A tyrosine on a target helix is the most distinctive feature of this site: in the starting model, residues from two different loops of the binder converge on it. The target is a bacterial toxin of the RelE/ParE family, and the binder is a nanobody. Structures and outcomes alike are computed, not measured: each change in binding reflects how a structure prediction model scored that variant's interface. Whether any of these designs binds in reality is unknown.

Target sequence: MNRRRVVFSPEAQADLLDLYEWIADAASPETAMAYIARVEQFISGFEIGAERGGRRDDVRPGLRTIGFERRLTIAFVVGEDVTILRVFYGGRNWEGALGSH

Starting nanobody: QVQLVESGGGLVQAGGSLRLSCAASGSILRPLIWGWYRQAPGKQREVVATSTSRGSTNYADSVKGRFTISRDNDKNTVDLQMNNLKPEDTADYYCRAEGLTDSGGLADYWGQGTQVTVSS

A model of the two together, with the target as the first chain:
């Protein structure tokens, strides 16, 4: 049983803020805070079960992705920590964004 | 560890103003999102106002134009200026901060609340 810290890259932090601000403007701050809380709760579970999702070493060495509520793709790597690299909305072509970094 | 402490609540007449303040104590918290919430007796807690680290603010429809959320990075505080108060603004007001810990993880903190009573 492996426990790991979950840490957010600067880009993942910006992605969460973008998501929050978009939902808060489109719907309400109540809806936005509720959604971010669910995303945070889901990601916090990676502390115990980080080796999940699909491996995408073809895009970036060590990369894993997992979907959340069919709306987000969470991109991460598992090492001593679990590092959340990005949080992409929808069916966006995230492979290009991660491959070019 | 981080604790949030609200202050500035009290009794005020309708049409009056109050300024609530929330201070983080203990470890330095770098909030991504500050929020003020309120809960009237017998009702669910609701978001009143939020401020992001990038300066975006959002308000509940019921308080737009009357309440202003602001941050003071030097004091590590977030304030809620409440003008033109109405009896329906009577509630316990709670500060919330969602932000980064020193280790880079996300953490979510709540204050203990401060009571606001608006009399007619």
């Amino acid at each position: 049983m492996n426990r790991r810290r979950v840490v957010f890259s600067p880009e993942a932090q910006a992605d969460l803020l973008d998501l929050y601000e978009w939902i808060a403007d489109a719907a309400s701050p109540e809806t936005a805070m509720a959604y971010i809380a669910r995303v945070e709760q889901f990601i916090s579970g990676f502390e115990i079960g980080a080796e999940r999702g699909g491996r995408r070493d073809d895009v970036r060495p060590g990369l894993r992705t997992i979907g959340f509520e069919r709306r987000l793709t969470i991109a991460f790597v598992v090492g001593e920590d679990v590092t959340i690299l990005r949080v992409f909305y929808g069916g966006r072509n995230w492979e290009g964004a991660l491959g070019s970094h | 560890q981080v604790q949030l402490v609200e202050s500035g609540g009290g009794l005020v007449q309708a049409g009056g103003s109050l300024r609530l303040s929330c201070a983080a104590s203990g470890s330095i918290l770098r909030p991504l999102i500050w929020g003020w919430y309120r809960q009237a007796p017998g009702k669910q807690r609701e978001v009143v106002a939020t401020s992001t680290s990038r300066g975006s603010t959002n308000y509940a429809d019921s308080v737009k134009g009357r309440f202003t959320i602001s941050r003071d990075n030097d004091k590590n505080t977030v304030d809620l200026q409440m003008n033109n108060l109405k009896p329906e603004d009577t509630a316990d007001y709670y500060c919330r901060a969602e932000g980064l810990t020193d280790s880079g993880g996300l953490a979510d903190y709540w204050g203990q609340g401060t009571q606001v009573t608006v009399s007619s």

Residues are numbered sequentially along each chain, not by an antibody scheme. The tyrosine is target Y20. Around it the helices present greasy residues (L17, M33, I36) and acids (D18, E21, D25, E30, E40), while a neighboring strand offers V6, V7 and F8. In the starting model, binder CDR1 and CDR2 lie over the helices, and CDR3 reaches from M33 across to the strand. This design was the first baseline.

## Trial 1: I33V

Binder I33, in CDR1, packed against target Y20 and M33. Shortening it to valine was computed to be unfavorable, and the baseline stayed as it was. V33 still met Y20 and M33, and binder E98 gained contact with I36. The likely cost is that the smaller side chain fills the greasy pocket less fully.

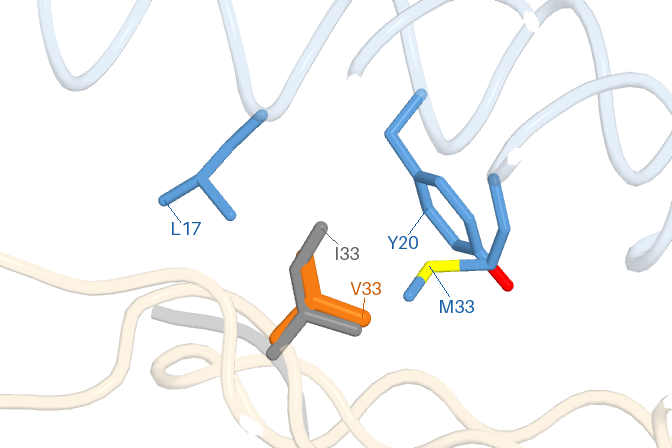
Close-up of I33V with the old side chain gray, the new one orange and target residues L17, Y20 and M33 blue. Only one of the repeated predictions is pictured each time, with dashes for its possible hydrogen bonds; the text follows the consensus of the predictions, so the two can differ.

## Trial 2: N58L/L100E

Binder N58, in CDR2, packed against target A24 and P29 and hydrogen-bonded to D25. L100, in CDR3, rested on Q13. The double mutant scored far below the baseline, which was kept. The model gave no reliable placement for either new side chain. Leucine cannot replace asparagine's hydrogen bond to D25, which may have contributed, but the two mutations were not separated.

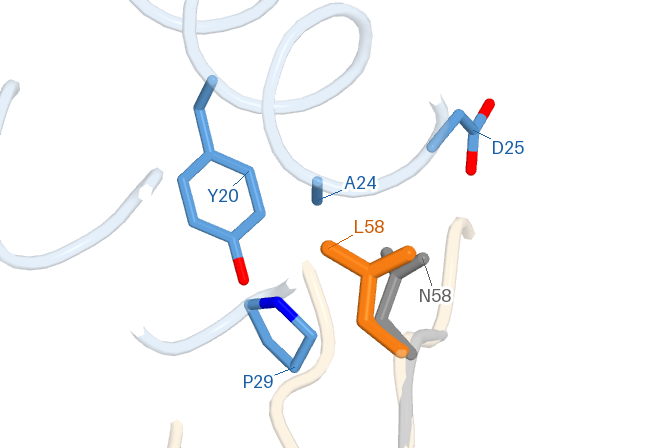
Close-up of N58L, with the mutant laid onto the earlier design's pose, beside target Y20, A24, D25 and P29.

## Trial 3: I33M/E98Y

I33 again started from its packing on target Y20 and M33. Binder E98, in CDR3, sat near target E40, an acid facing an acid. The predicted effect of the pair was negative, and the baseline was unchanged. M33 of the binder kept the contacts of the old isoleucine, and Y98 packed against target Y20 and M33. However, framework residue V47 lost its packing on P29 and E30 and its backbone hydrogen bond to E30. That loss may explain the lower score, though not which mutation caused it.

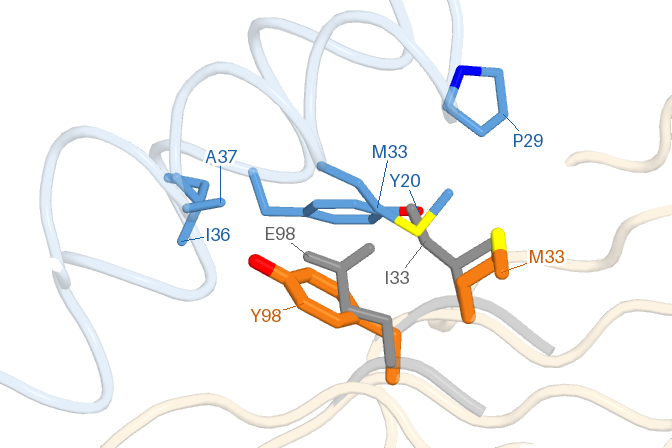
Close-up of I33M/E98Y, with the old binder laid onto the new pose, beside target Y20, P29, M33, I36 and A37.

## Trial 4: L32S/I33R

These neighboring CDR1 residues both made greasy contacts, L32 with target L17 and I33 with Y20 and M33. The mutant was predicted to be strongly deleterious and was not carried forward. Neither new residue was placed with confidence. Both mutations swap a greasy side chain for a polar or charged one, a plausible mismatch with this part of the helices.

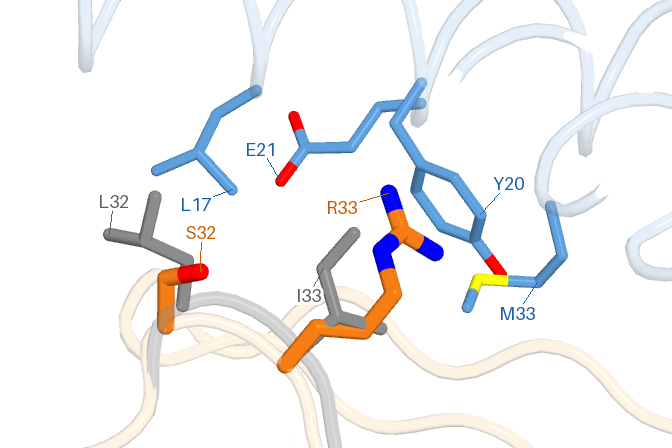
Close-up of L32S/I33R, with the mutant laid onto the earlier design's pose, beside target L17, Y20, E21 and M33.

## Trial 5: R54P/G104L

Binder R54, in CDR2, packed on target L17 and formed salt bridges with D18 and E21. G104, in CDR3, shared a backbone-to-backbone hydrogen bond with F8. This mutant ranked far worse, leaving the baseline in place, and its binding pose was too uncertain to yield contacts. Proline carries no charge to offer D18 and E21, a likely part of the loss, but the effect of G104L cannot be told apart from it.

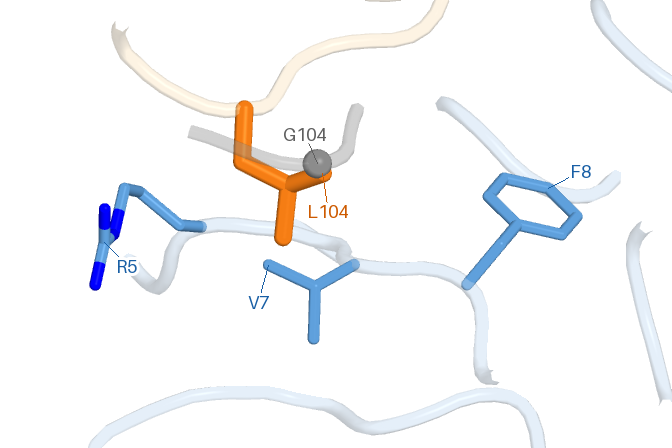
Close-up of G104L, with the mutant laid onto the earlier design's pose, beside target R5, V7 and F8.

## Trial 6: G105L

Binder G105, in CDR3, made only slight contact with target V6 and V7. Leucine here was computed to be highly unfavorable, so the baseline stood. The model could not place L105 dependably. A bulky side chain may simply have too little room where the loop runs close to the strand.

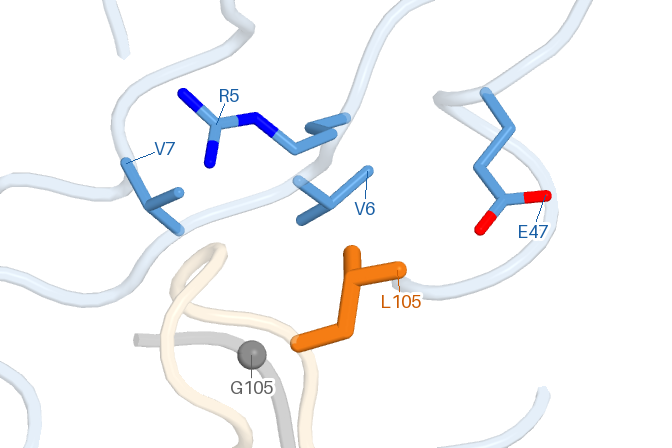
Close-up of G105L, with the mutant laid onto the earlier design's pose, beside target R5, V6, V7 and E47.

## Trial 7: R54M/S56N

R54 supplied the salt bridges to target D18 and E21 along with packing on L17, while S56, also in CDR2, packed on E21. The pair scored far below the baseline and was dropped. No trustworthy contacts emerged for M54 or N56. Methionine keeps length and greasiness but not the positive charge, which probably matters beside two acids; the share due to S56N is unknown.

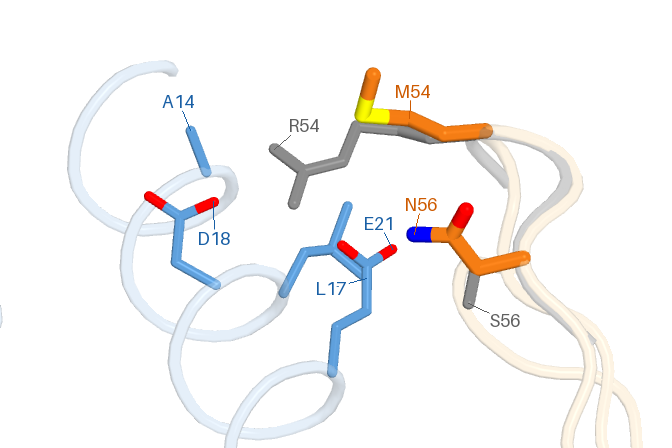
Close-up of R54M/S56N, with the mutant laid onto the earlier design's pose, beside target A14, L17, D18 and E21.

## Trial 8: L32F/T52V

L32 packed on target L17. Binder T52, in CDR2, touched L17, Y20 and E21 and hydrogen-bonded to E21. A large negative effect was predicted for the double mutant, and the baseline remained. Again the model was unsure where the new side chains belonged. Valine nearly matches threonine in size but lacks its hydroxyl, so losing the link to E21 is one possible reason, with L32F as an unresolved second factor.

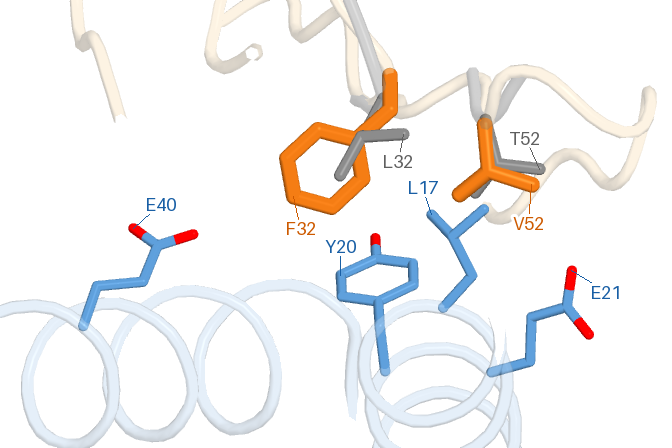
Close-up of L32F/T52V beside target L17, Y20, E21 and E40.

## Trial 9: G105S

The glycine that lightly touched target V6 and V7 was changed again, this time to serine. The mutant ranked far worse and was not adopted. S105 had no firm position in the model. Serine is small, so bulk alone explains little; its polar group may suit the neighboring valines poorly, but the contacts do not settle the matter.

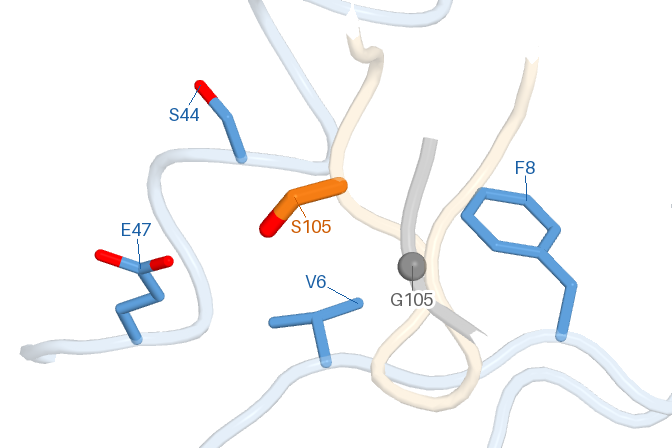
Close-up of G105S, with the mutant laid onto the earlier design's pose, beside target V6, F8, S44 and E47.

## Trial 10: L32F/S53M

L32 packed on target L17, and binder S53, in CDR2, only grazed the same leucine. This mutant scored below the baseline, which was retained. F32 and M53 both packed on L17, so greasy contact increased without a predicted benefit. Two larger side chains may crowd one leucine, though the contacts do not show this directly.

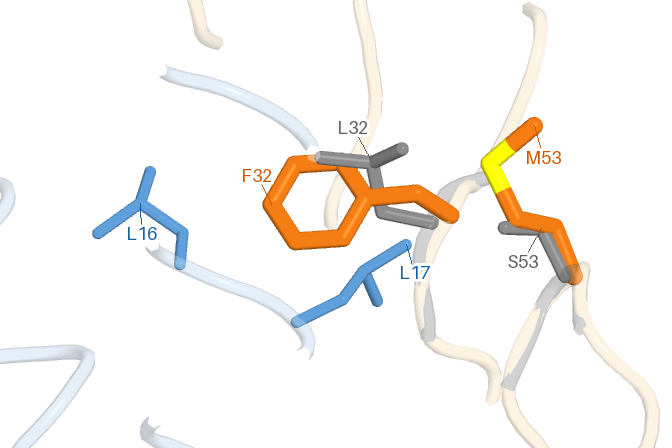
Close-up of L32F/S53M beside target L16 and L17.

## Trial 11: S53T/S56R

S53 grazed target L17, and S56 packed on E21. The double mutant was predicted to be beneficial and became the new baseline. T53 now packed on L17, while R56 kept its contact with E21 and added salt bridges to E21 and D25. Elsewhere, I33 and E98 gained contact with I36, N58 lost A24, and S103 lost R5. Positive charge near two acids is a likely contributor, but the pair was tested only together.

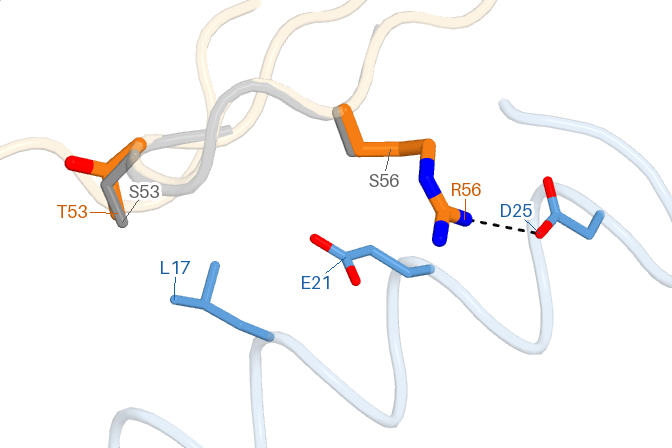
Close-up of S53T/S56R beside target L17, E21 and D25.

## Trial 12: R56H/A107G

In the new baseline, R56 packed on target E21 and bridged to E21 and D25. Binder A107, in CDR3, made faint contact with E40. The mutant ranked better again and replaced the baseline. H56 still packed on E21 and hydrogen-bonded to D25, G107 touched E40 as lightly as before, and N58 recovered its packing on A24. Histidine preserves a polar link to the acids, but the contacts do not reveal why the pair improved on arginine and alanine.

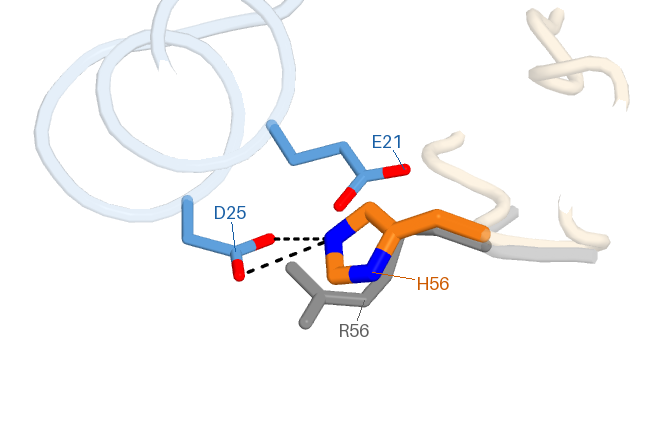
Close-up of R56H beside target E21 and D25.

## Trial 13: G105A

In this baseline, G105 formed a backbone-to-backbone hydrogen bond with target V6. Alanine was predicted to be essentially neutral, and the baseline was kept. A105 touched V6 only slightly, without the hydrogen bond. Its single added methyl group appears small enough to tolerate.

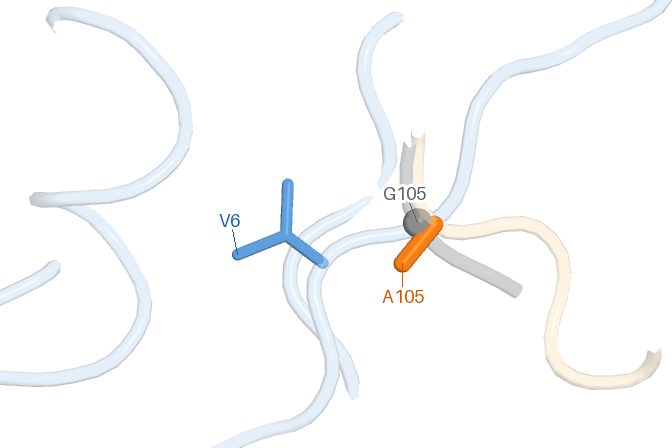
Close-up of G105A beside target V6.

## Trial 14: S103Y/G104L

Binder S103 lightly touched target R5 and V7, and G104 lightly touched V6, V7 and F8. Enlarging both was computed to be unfavorable, so neither change was carried on. Y103 brushed only R5, and L104 only R5 and V6. The extra bulk seems to have gained no firm contact on the strand.

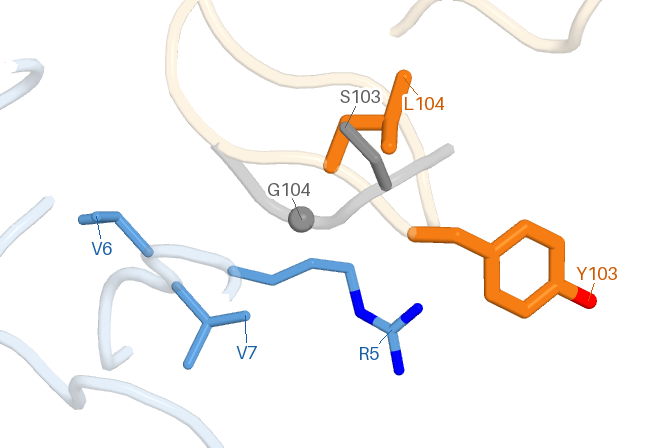
Close-up of S103Y/G104L beside target R5, V6 and V7.

## Trial 15: I33R

I33 now packed on target Y20, M33 and I36. Arginine, tested here by itself, scored far below the baseline, which did not change. The model found no convincing position for R33. A positive charge among largely greasy neighbors is the probable problem.

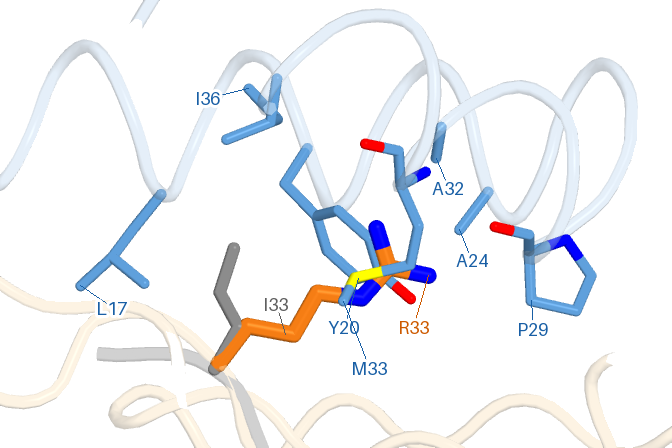
Close-up of I33R, with the mutant laid onto the earlier design's pose, beside target L17, Y20, A24, P29, A32, M33 and I36.

## Trial 16: S103T/G107Y

S103 lightly touched target R5 and V7, and G107 did the same to E40. The predicted effect was strongly negative, and the baseline was preserved. T103 packed on R5, but Y107 held no steady contact with the target, and I33 lost I36. A large aromatic ring without a partner may disturb the loop, although the two mutations were not separated.

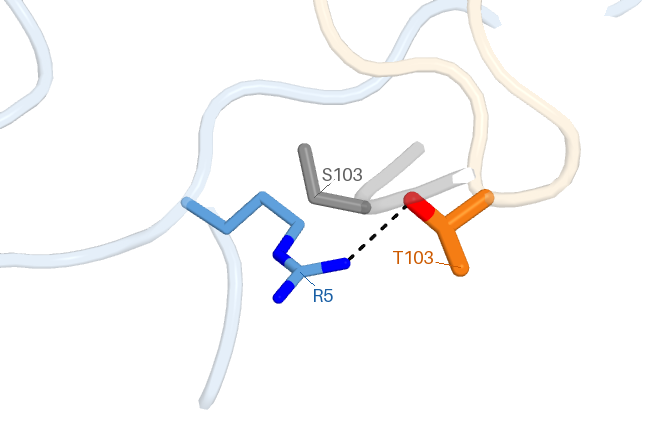
Close-up of S103T, with the old binder laid onto the new pose, beside target R5.

## Trial 17: E98F

Binder E98 packed on target I36 while its negative charge lay close to that of E40. Phenylalanine at this position ranked better and was taken into the baseline. F98 packed on M33, I36 and A37, and Y37 in the framework gained contact with M33. L100 lost F8, and binder D108 now lay near E40 with like charge. Exchanging a poorly matched acid for a greasy ring is the simplest explanation.

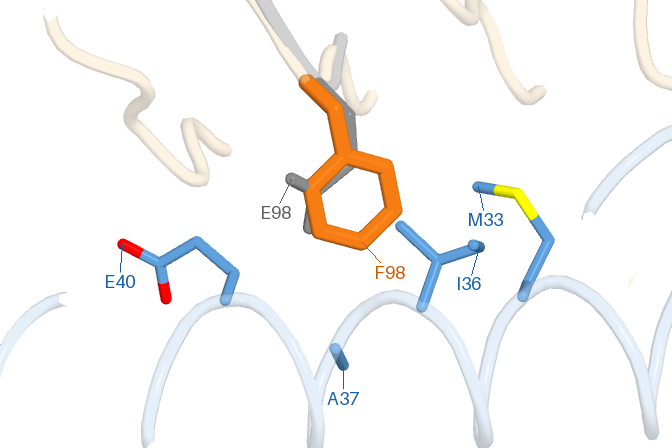
Close-up of E98F beside target M33, I36, A37 and E40.

## Trial 18: G104E

G104 shared a backbone-to-backbone hydrogen bond with target F8. The change to glutamate was predicted to be neutral, and the baseline was left alone. E104 packed on V7 and kept the hydrogen bond to F8, which may be why so little changed.

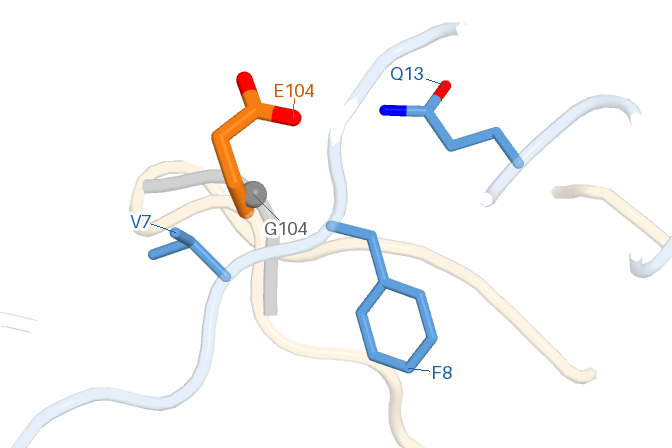
Close-up of G104E beside target V7, F8 and Q13.

## The best design

The best design overall was the trial 17 mutant, which differs from the start by S53T/S56H/E98F/A107G. It was predicted to rank far above the starting nanobody, with a confidently modelled interface.

Final nanobody: QVQLVESGGGLVQAGGSLRLSCAASGSILRPLIWGWYRQAPGKQREVVATSTTRGHTNYADSVKGRFTISRDNDKNTVDLQMNNLKPEDTADYYCRAFGLTDSGGLGDYWGQGTQVTVSS

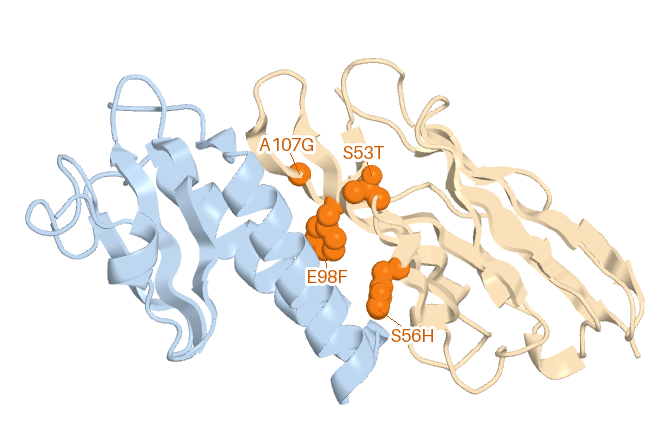
The whole final complex, with the target pale blue, the binder pale orange and the side chains that differ from the start shown as orange spheres.

## What this target wants from a binder

The predictions favor a greasy center flanked by polar, acid-seeking contacts. Position 33 calls for isoleucine: valine alone cost some predicted binding, arginine alone cost much more, and methionine was tried only alongside E98Y. At position 98, phenylalanine suits target M33, I36 and A37 better than glutamate does. Tyrosine there remains unresolved because it was paired with I33M. Leucine is the safest choice at position 32, though its replacements were never tested alone.

Across CDR2, the predictions favor side chains that can answer target D18, E21 and D25. R54 bridges the first two, and both mutants lacking it scored far lower, always with a second change present. Threonine at 52 and asparagine at 58 supply hydrogen bonds to E21 and D25, and their greasy replacements appeared only in poorly scoring pairs. Histidine at 56 and threonine at 53 belong to the best design, but their separate contributions are unknown.

Where CDR3 meets the strand, small residues are the cautious choice. At 105, glycine and alanine scored alike, whereas leucine and serine were strongly disfavored in the earlier background. Position 104 tolerated glutamate, while leucine appeared only in losing pairs. Glycine at 107 is part of the best design, and tyrosine there did badly in combination.

The main things to avoid are a charge at position 33, an acid at 98 close to E40, and added bulk at 105.